# Reading a nanobody interface with a DUF448 protein

The target is a DUF448 domain-containing protein from a Bacillota bacterium: MVKVKKIPMRQCIACRNQKPKRELVRIVRNNQGQLLFDQKGKLPGRGAYLCVSADCLRKAVKENLFARHLDIKPDAALLAQLENLIGDNPD

The binder is a nanobody with this starting sequence: QVQLQESGGGLVQAGGSLRLSCAASGRGASRYNMGWFRQAPGKEREFVAAIYFIDGTTNYADSVKGRFTISRDNAKNTVYLQMNSLKPEDTAVYYCAAARVAYDEDDYDYWGQGTQVTVSS

A model of the two together, with the target as the first chain:
Amino acid sequence: MVKVKKIPMRQCIACRNQKPKRELVRIVRNNQGQLLFDQKGKLPGRGAYLCVSADCLRKAVKENLFARHLDIKPDAALLAQLENLIGDNPD
Amino acid sequence: QVQLQESGGGLVQAGGSLRLSCAASGRGASRYNMGWFRQAPGKEREFVAAIYFIDGTTNYADSVKGRFTISRDNAKNTVYLQMNSLKPEDTAVYYCAAARVAYDEDDYDYWGQGTQVTVSS
Repeated sequence: MVKVKKIPMRQCIACRNQKPKRELVRIVRNNQGQLLFDQKGKLPGRGAYLCVSADCLRKAVKENLFARHLDIKPDAALLAQLENLIGDNPD
Repeated sequence: QVQLQESGGGLVQAGGSLRLSCAASGRGASRYNMGWFRQAPGKEREFVAAIYFIDGTTNYADSVKGRFTISRDNAKNTVYLQMNSLKPEDTAVYYCAAARVAYDEDDYDYWGQGTQVTVSS
């Protein structure tokens, strides 16, 4: 029997939909009490996932979902990184 | 949506150097993580190097560390692979690839057509 390859799925903290991990950015709380964008997906710590979607980012900020899931509010630098990566910015 | 065009491949003697280029175009192309992969005849495609959009962090396969350098010119939307101290085992088709989120080699969505690099002894 050929073993079916599982696609890693995670839930977005904003829209609550299950999605392939590669469609989500990972935010992690490190052992120094900082929230970091985990661009390689390999940082140790408790993670939260968010769609690459401006709507989901806005909801997560408006409803303090990072603090709700990770106990720490994101600082301005992290929010700027997420807006740069996710936001609806003209190129 | 994103289109990638490699150039700079060719024939080079062992110990020589070559620089590959990958021009990216299309909506939002500047906000993609970029990588180089290669495939030798009869082998699976393998990761070579990546450069991350947010902070320019790089990552390399062990087989090329110290010899290859990935870099990016944001003004030209172009990624480079400088290959030094080339060996016959570096012979392969080199592919440029792009991903919005690059946790794994399977996460790259856009690919160029490839450019042949041949290293003679």

Residues are numbered sequentially along each chain, without an antibody numbering scheme. Every structure and change in binding described here comes from computation, not measurement.

The target site includes Lys21 to Arg26, Phe37 to Gly41, Val52, a helix bearing Gln81 and Leu85, and the tail ending at Asp91. The nanobody's CDR1 loop faces the tail, CDR2 meets the helix and Gln39, and CDR3 reaches Arg22. Mutations are always in the binder, and each mutant is compared with the parent sequence, the best design so far.

## 1. T57S

The predicted effect of T57S is about neutral. In CDR2, Thr57 only grazes target Gln39 and Lys40. Serine hydrogen-bonds to Gln39, and the backbone of binder Thr58 bonds to Lys40. Extra hydrogen bonds need not bring a gain, and the parent stays.

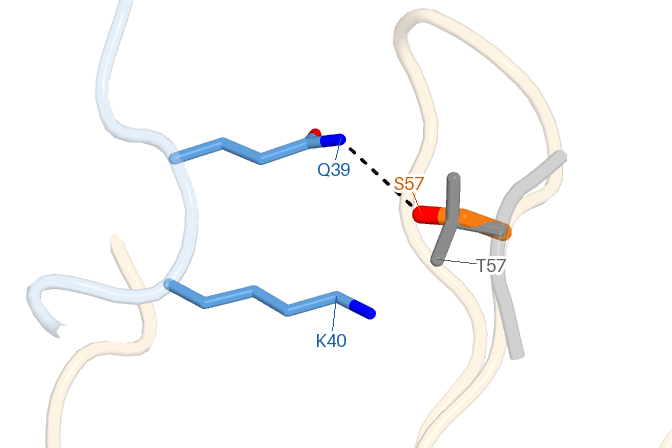
T57S beside target Gln39 and Lys40, with the old side chain gray, the new one orange and target residues blue. Dashes in these pictures mark polar contacts in a single prediction; the text goes by what most predictions agree on, which may be fewer bonds.

## 2. I54T

Judged against the parent, I54T confers weaker predicted binding and is dropped. Ile54 in CDR2 rests against target Phe37, Gln81 and Leu85. Threonine hydrogen-bonds to Gln39 but loses Gln81, while binder Arg31 loses its bond to target Gly87. A smaller, polar side chain probably suits this greasy patch less well.

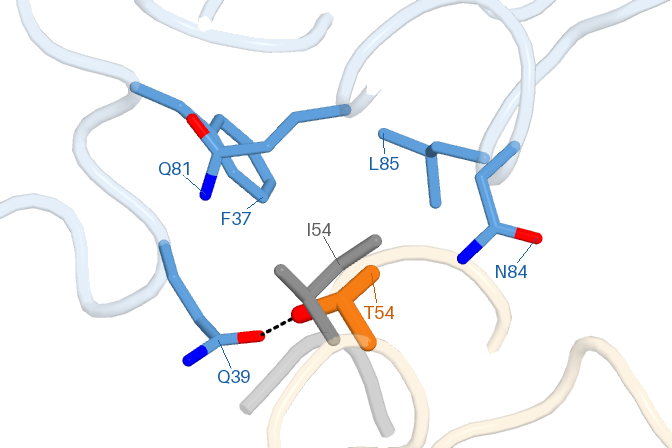
I54T with target Phe37, Gln39, Gln81, Asn84 and Leu85.

## 3. A29S

Carrying A29S, the binder is expected to attach more firmly, and this mutant becomes the parent. Alanine and serine at this CDR1 position both merely brush target Asp91, so the contacts do not explain the gain.

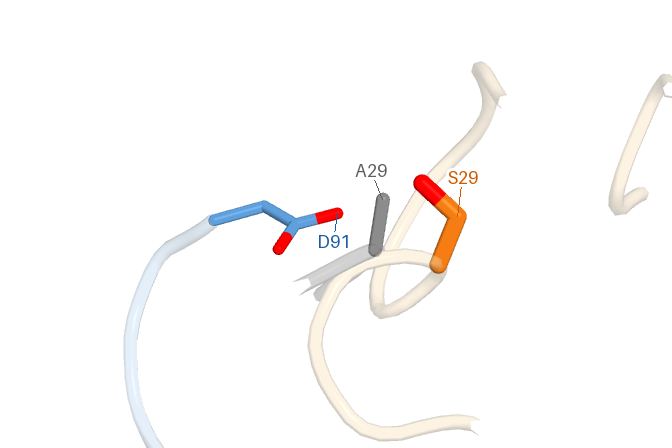
A29S near target Asp91.

## 4. F53L and Y103I

The predicted effect of F53L with Y103I is strongly detrimental, and neither is kept. Phe53 in CDR2 lies against target Asn84 and Leu85. Tyr103 in CDR3 sits among target Lys21, Arg22 and Gln39 to Gly41, hydrogen-bonding to the backbone of Leu24 and Arg26. The mutant cannot be placed reliably, and losing either ring could be responsible.

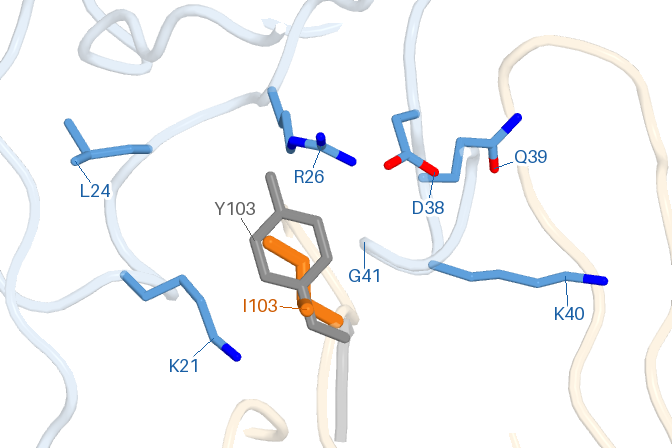
Y103I among target Lys21, Leu24, Arg26 and Asp38 to Gly41.

## 5. I54T with Ser29

Against the current parent, I54T again confers diminished predicted binding and is set aside. Ile54 now touches target Asn84 as well as Phe37, Gln81 and Leu85. Threonine keeps Phe37 and Leu85 and bonds to Gln39, which apparently does not repay the lost packing.

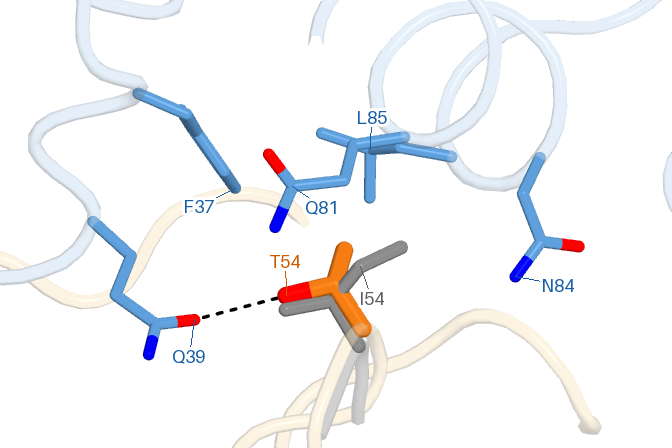
I54T with target Phe37, Gln39, Gln81, Asn84 and Leu85.

## 6. R100Y

With R100Y, the binder is expected to attach far less firmly, so arginine stays. Arg100 in CDR3 hydrogen-bonds to the backbone of target Leu85, whereas the mutant has no dependable bound model. Exposed carbonyls at a helix end welcome a positive hydrogen-bond donor, a role tyrosine probably cannot fill.

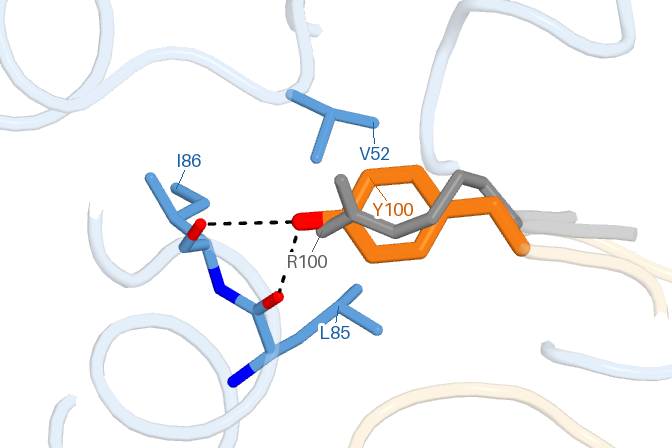
R100Y near target Val52, Leu85 and Ile86.

## 7. G28N

The modelled effect of G28N is favorable, making this the new parent. Gly28 in CDR1 scarcely reaches target Asp91, but asparagine hydrogen-bonds to it and to the backbone of Asn89. Binder Arg27 also bonds to the backbone of target Pro90, while binder Arg31 and Arg100 settle against target Gly87 and Val52, respectively. The amide may help hold the tail in place.

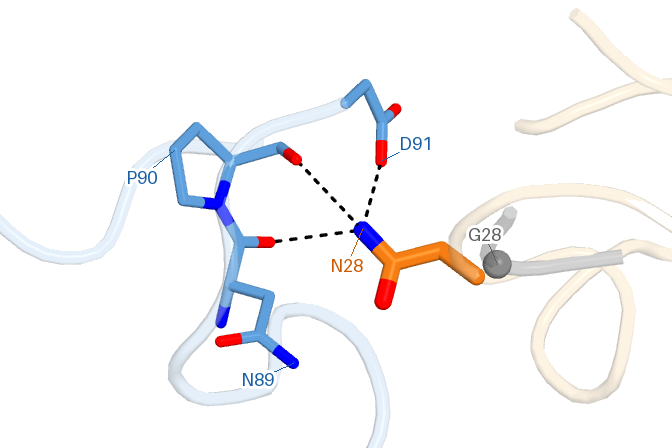
G28N beside target Asn89, Pro90 and Asp91.

## 8. N28S and Y52W

Relative to the parent, N28S with Y52W confers much weaker predicted binding, and both are discarded. Ser28 loses asparagine's bonds to target Asn89 and Asp91, and binder Arg27 releases target Pro90. In CDR2, Trp52 keeps tyrosine's contact with target Gln39 and Lys40 and adds a bond to the Gln39 backbone. The looser tail is a plausible cause, but the mutations are not separated.

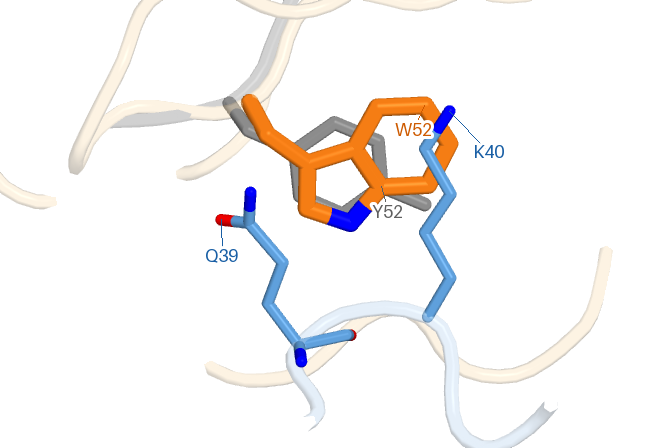
Y52W against target Gln39 and Lys40.

## 9. D55G and V101L

Carrying D55G and V101L, the binder is predicted to attach more firmly, and both enter the parent. In CDR3, Val101 touches only target Arg22, whereas leucine also reaches Glu23, Leu24, Val25 and Val52. In CDR2, Gly55 gives up aspartate's bond to target Gln39.

The backbones of binder Ile54, Thr58 and Asp107 gain bonds to target Gln39, Lys40 and Arg22, respectively, although Ile54 and Tyr103 shed some packing. Better hydrophobic filling, a more pliable CDR2, or both could account for the gain.

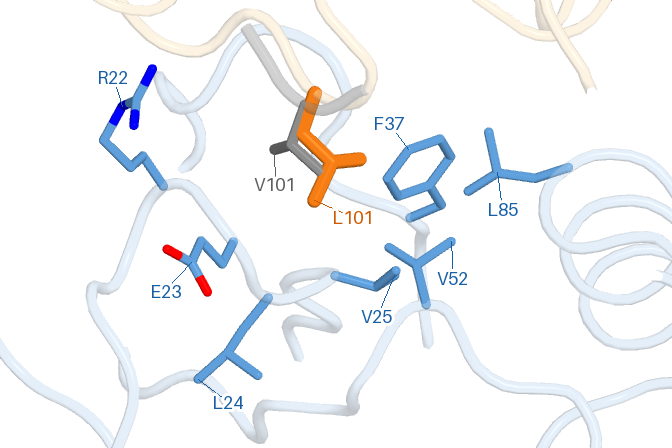
V101L among target Arg22 to Val25, Phe37, Val52 and Leu85.

## 10. I54R and L101M

The computed effect of I54R with L101M is severely detrimental, and the parent stands. No trustworthy complex emerges. Arginine brings charge to the target's Phe37 and Leu85 patch, while methionine replaces branched leucine near Val25 and Val52. Either could spoil the fit.

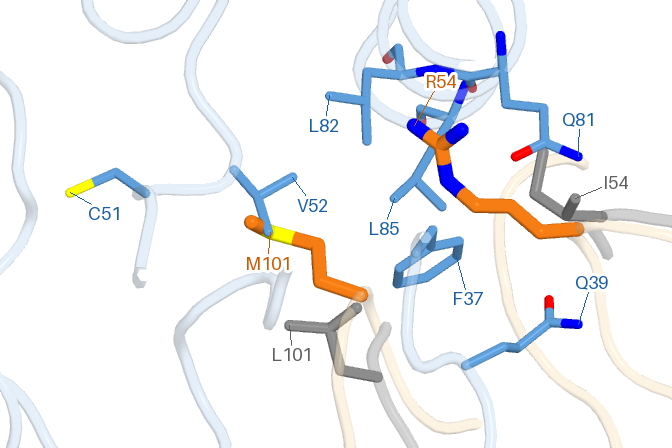
I54R and L101M laid onto the parent's pose, near target Phe37, Gln39, Val52, Gln81 and Leu85.

## 11. D107K

Compared with the parent, D107K confers far poorer predicted binding and is rejected. Asp107 in CDR3 lies against target Arg22, making a salt bridge and a backbone hydrogen bond. The mutant's placement is uncertain, but lysine presumably turns attraction into repulsion.

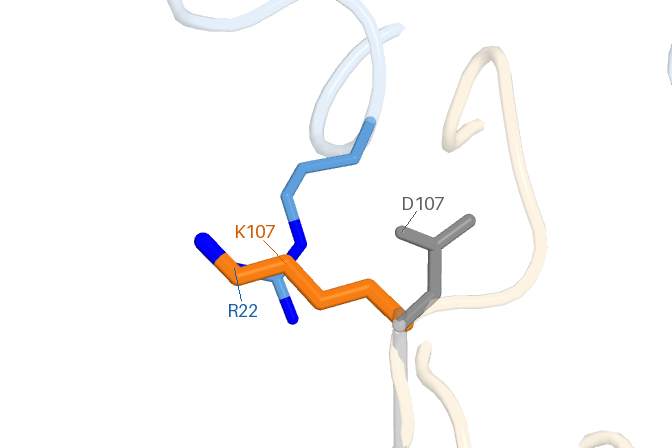
D107K laid onto the parent's pose beside target Arg22.

## 12. Y103F

With Y103F, the binder is expected to hold much less firmly, so tyrosine remains. Phenylalanine still contacts target Arg22, Gln39 and Gly41 and adds Lys40, but the bonds to the Leu24 and Arg26 backbone vanish. Binder Thr58 and Asp107 also lose their backbone bonds to the target. Only a hydroxyl has been removed, which suggests that it anchors the ring.

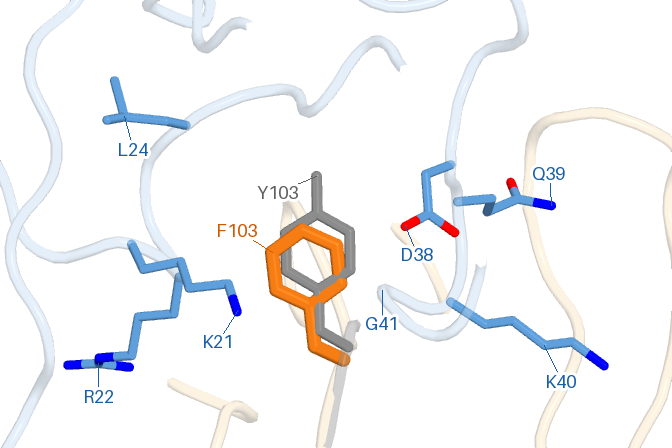
Y103F among target Lys21, Arg22, Leu24 and Asp38 to Gly41.

## 13. N28D

The predicted effect of N28D is sharply unfavorable, and asparagine is retained. Aspartate loses the bonds to target Asn89 and Asp91, only skimming Asn89 and Pro90. Binder Arg100 loses packing with target Val52 and Asp91. Though shaped like asparagine, aspartate lacks the amide donor and probably repels Asp91.

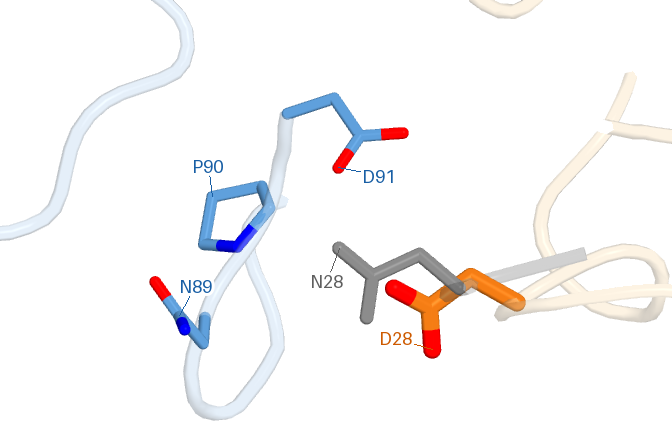
N28D beside target Asn89, Pro90 and Asp91.

## 14. I54N

Judged against the parent, I54N confers greatly reduced predicted binding and is not adopted. Isoleucine covers target Phe37, Gln81 and Leu85, while the mutant finds no convincing position on the target. As with threonine, polarity seems a poor substitute for hydrophobic bulk here.

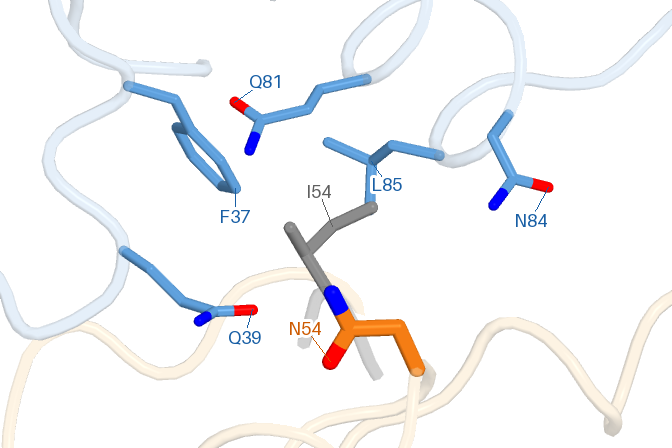
I54N laid onto the parent's pose near target Phe37, Gln39, Gln81, Asn84 and Leu85.

## 15. R100Q

Carrying R100Q, the binder is predicted to attach far more weakly, and the parent is unchanged. Arg100 now touches target Val52, bonds to the backbone of Leu85 and Ile86, and forms a salt bridge with Asp91. The mutant yields no reliable pose. Glutamine, like tyrosine, is uncharged, suggesting that hydrogen-bonding ability alone is insufficient.

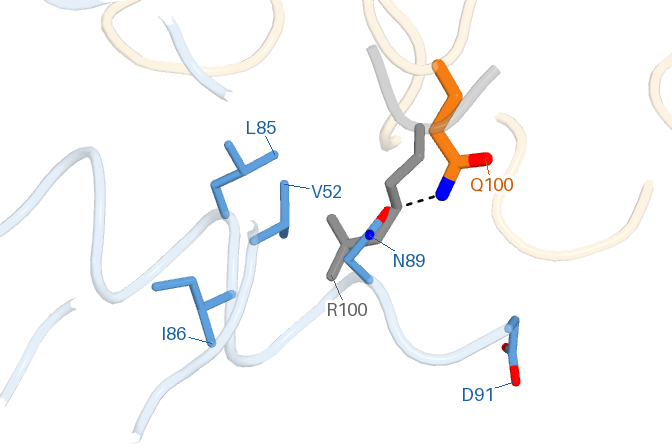
R100Q near target Val52, Leu85, Ile86, Asn89 and Asp91.

## 16. L101W

The modelled effect of L101W is heavily detrimental, so leucine stays. Leu101 nestles between target Val52 and the stretch from Arg22 to Val25. The mutant cannot be positioned with confidence, plausibly because tryptophan is too large for that space.

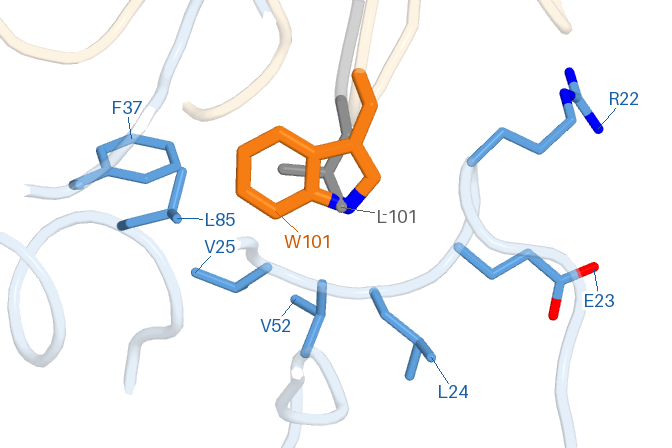
L101W laid onto the parent's pose among target Arg22 to Val25, Phe37, Val52 and Leu85.

## 17. D107G and Y108A

Against the parent, D107G with Y108A confers diminished predicted binding, and neither is carried forward. In CDR3, Asp107 pairs with target Arg22 and Tyr108 grazes it, but neither replacement keeps a stable contact. Binder Thr58 also loses its bond to target Lys40. The missing salt bridge is a likely contributor, though Y108A may share responsibility.

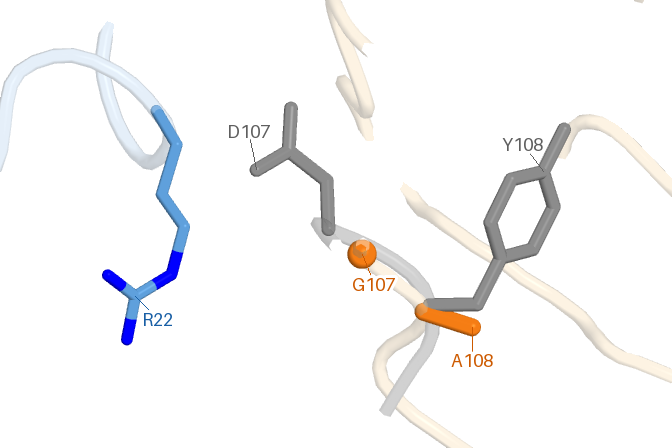
D107G and Y108A near target Arg22.

## What this target wants

The best design comes from mutant 9 and carries G28N, A29S, D55G and V101L. Its interface is modelled with confidence, and its predicted binding is far better than at the start.

Its sequence is: QVQLQESGGGLVQAGGSLRLSCAASGRNSSRYNMGWFRQAPGKEREFVAAIYFIGGTTNYADSVKGRFTISRDNAKNTVYLQMNSLKPEDTAVYYCAAARLAYDEDDYDYWGQGTQVTVSS

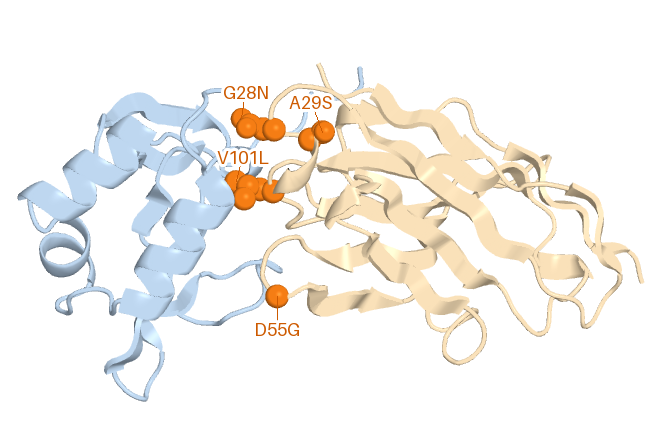
The final complex, with the target pale blue, the binder pale orange and side chains changed from the start as orange spheres.

The predictions favor medium-sized, branched hydrophobic residues at two binder positions: Ile54 against target Phe37 and Leu85, and Leu101 against target Val25 and Val52. Binder Tyr52 and Phe53 add aromatic contact, though neither is tested alone, and Ser29 helps for reasons unexplained.

They also favor closely matched polar groups. Binder Tyr103 offers its hydroxyl to the target backbone at Leu24 and Arg26. Binder Asn28 supplies a neutral amide to the tail, and Arg100 brings positive charge to the helix end and target Asp91. Binder Asp107, joined by Asp109, presents negative charge to target Arg22.

In the binder, the predictions argue against polar residues at 54, a bulky ring at 101, an acid at 28, a positive charge at 107, and losing either the charge at 100 or the hydroxyl at 103.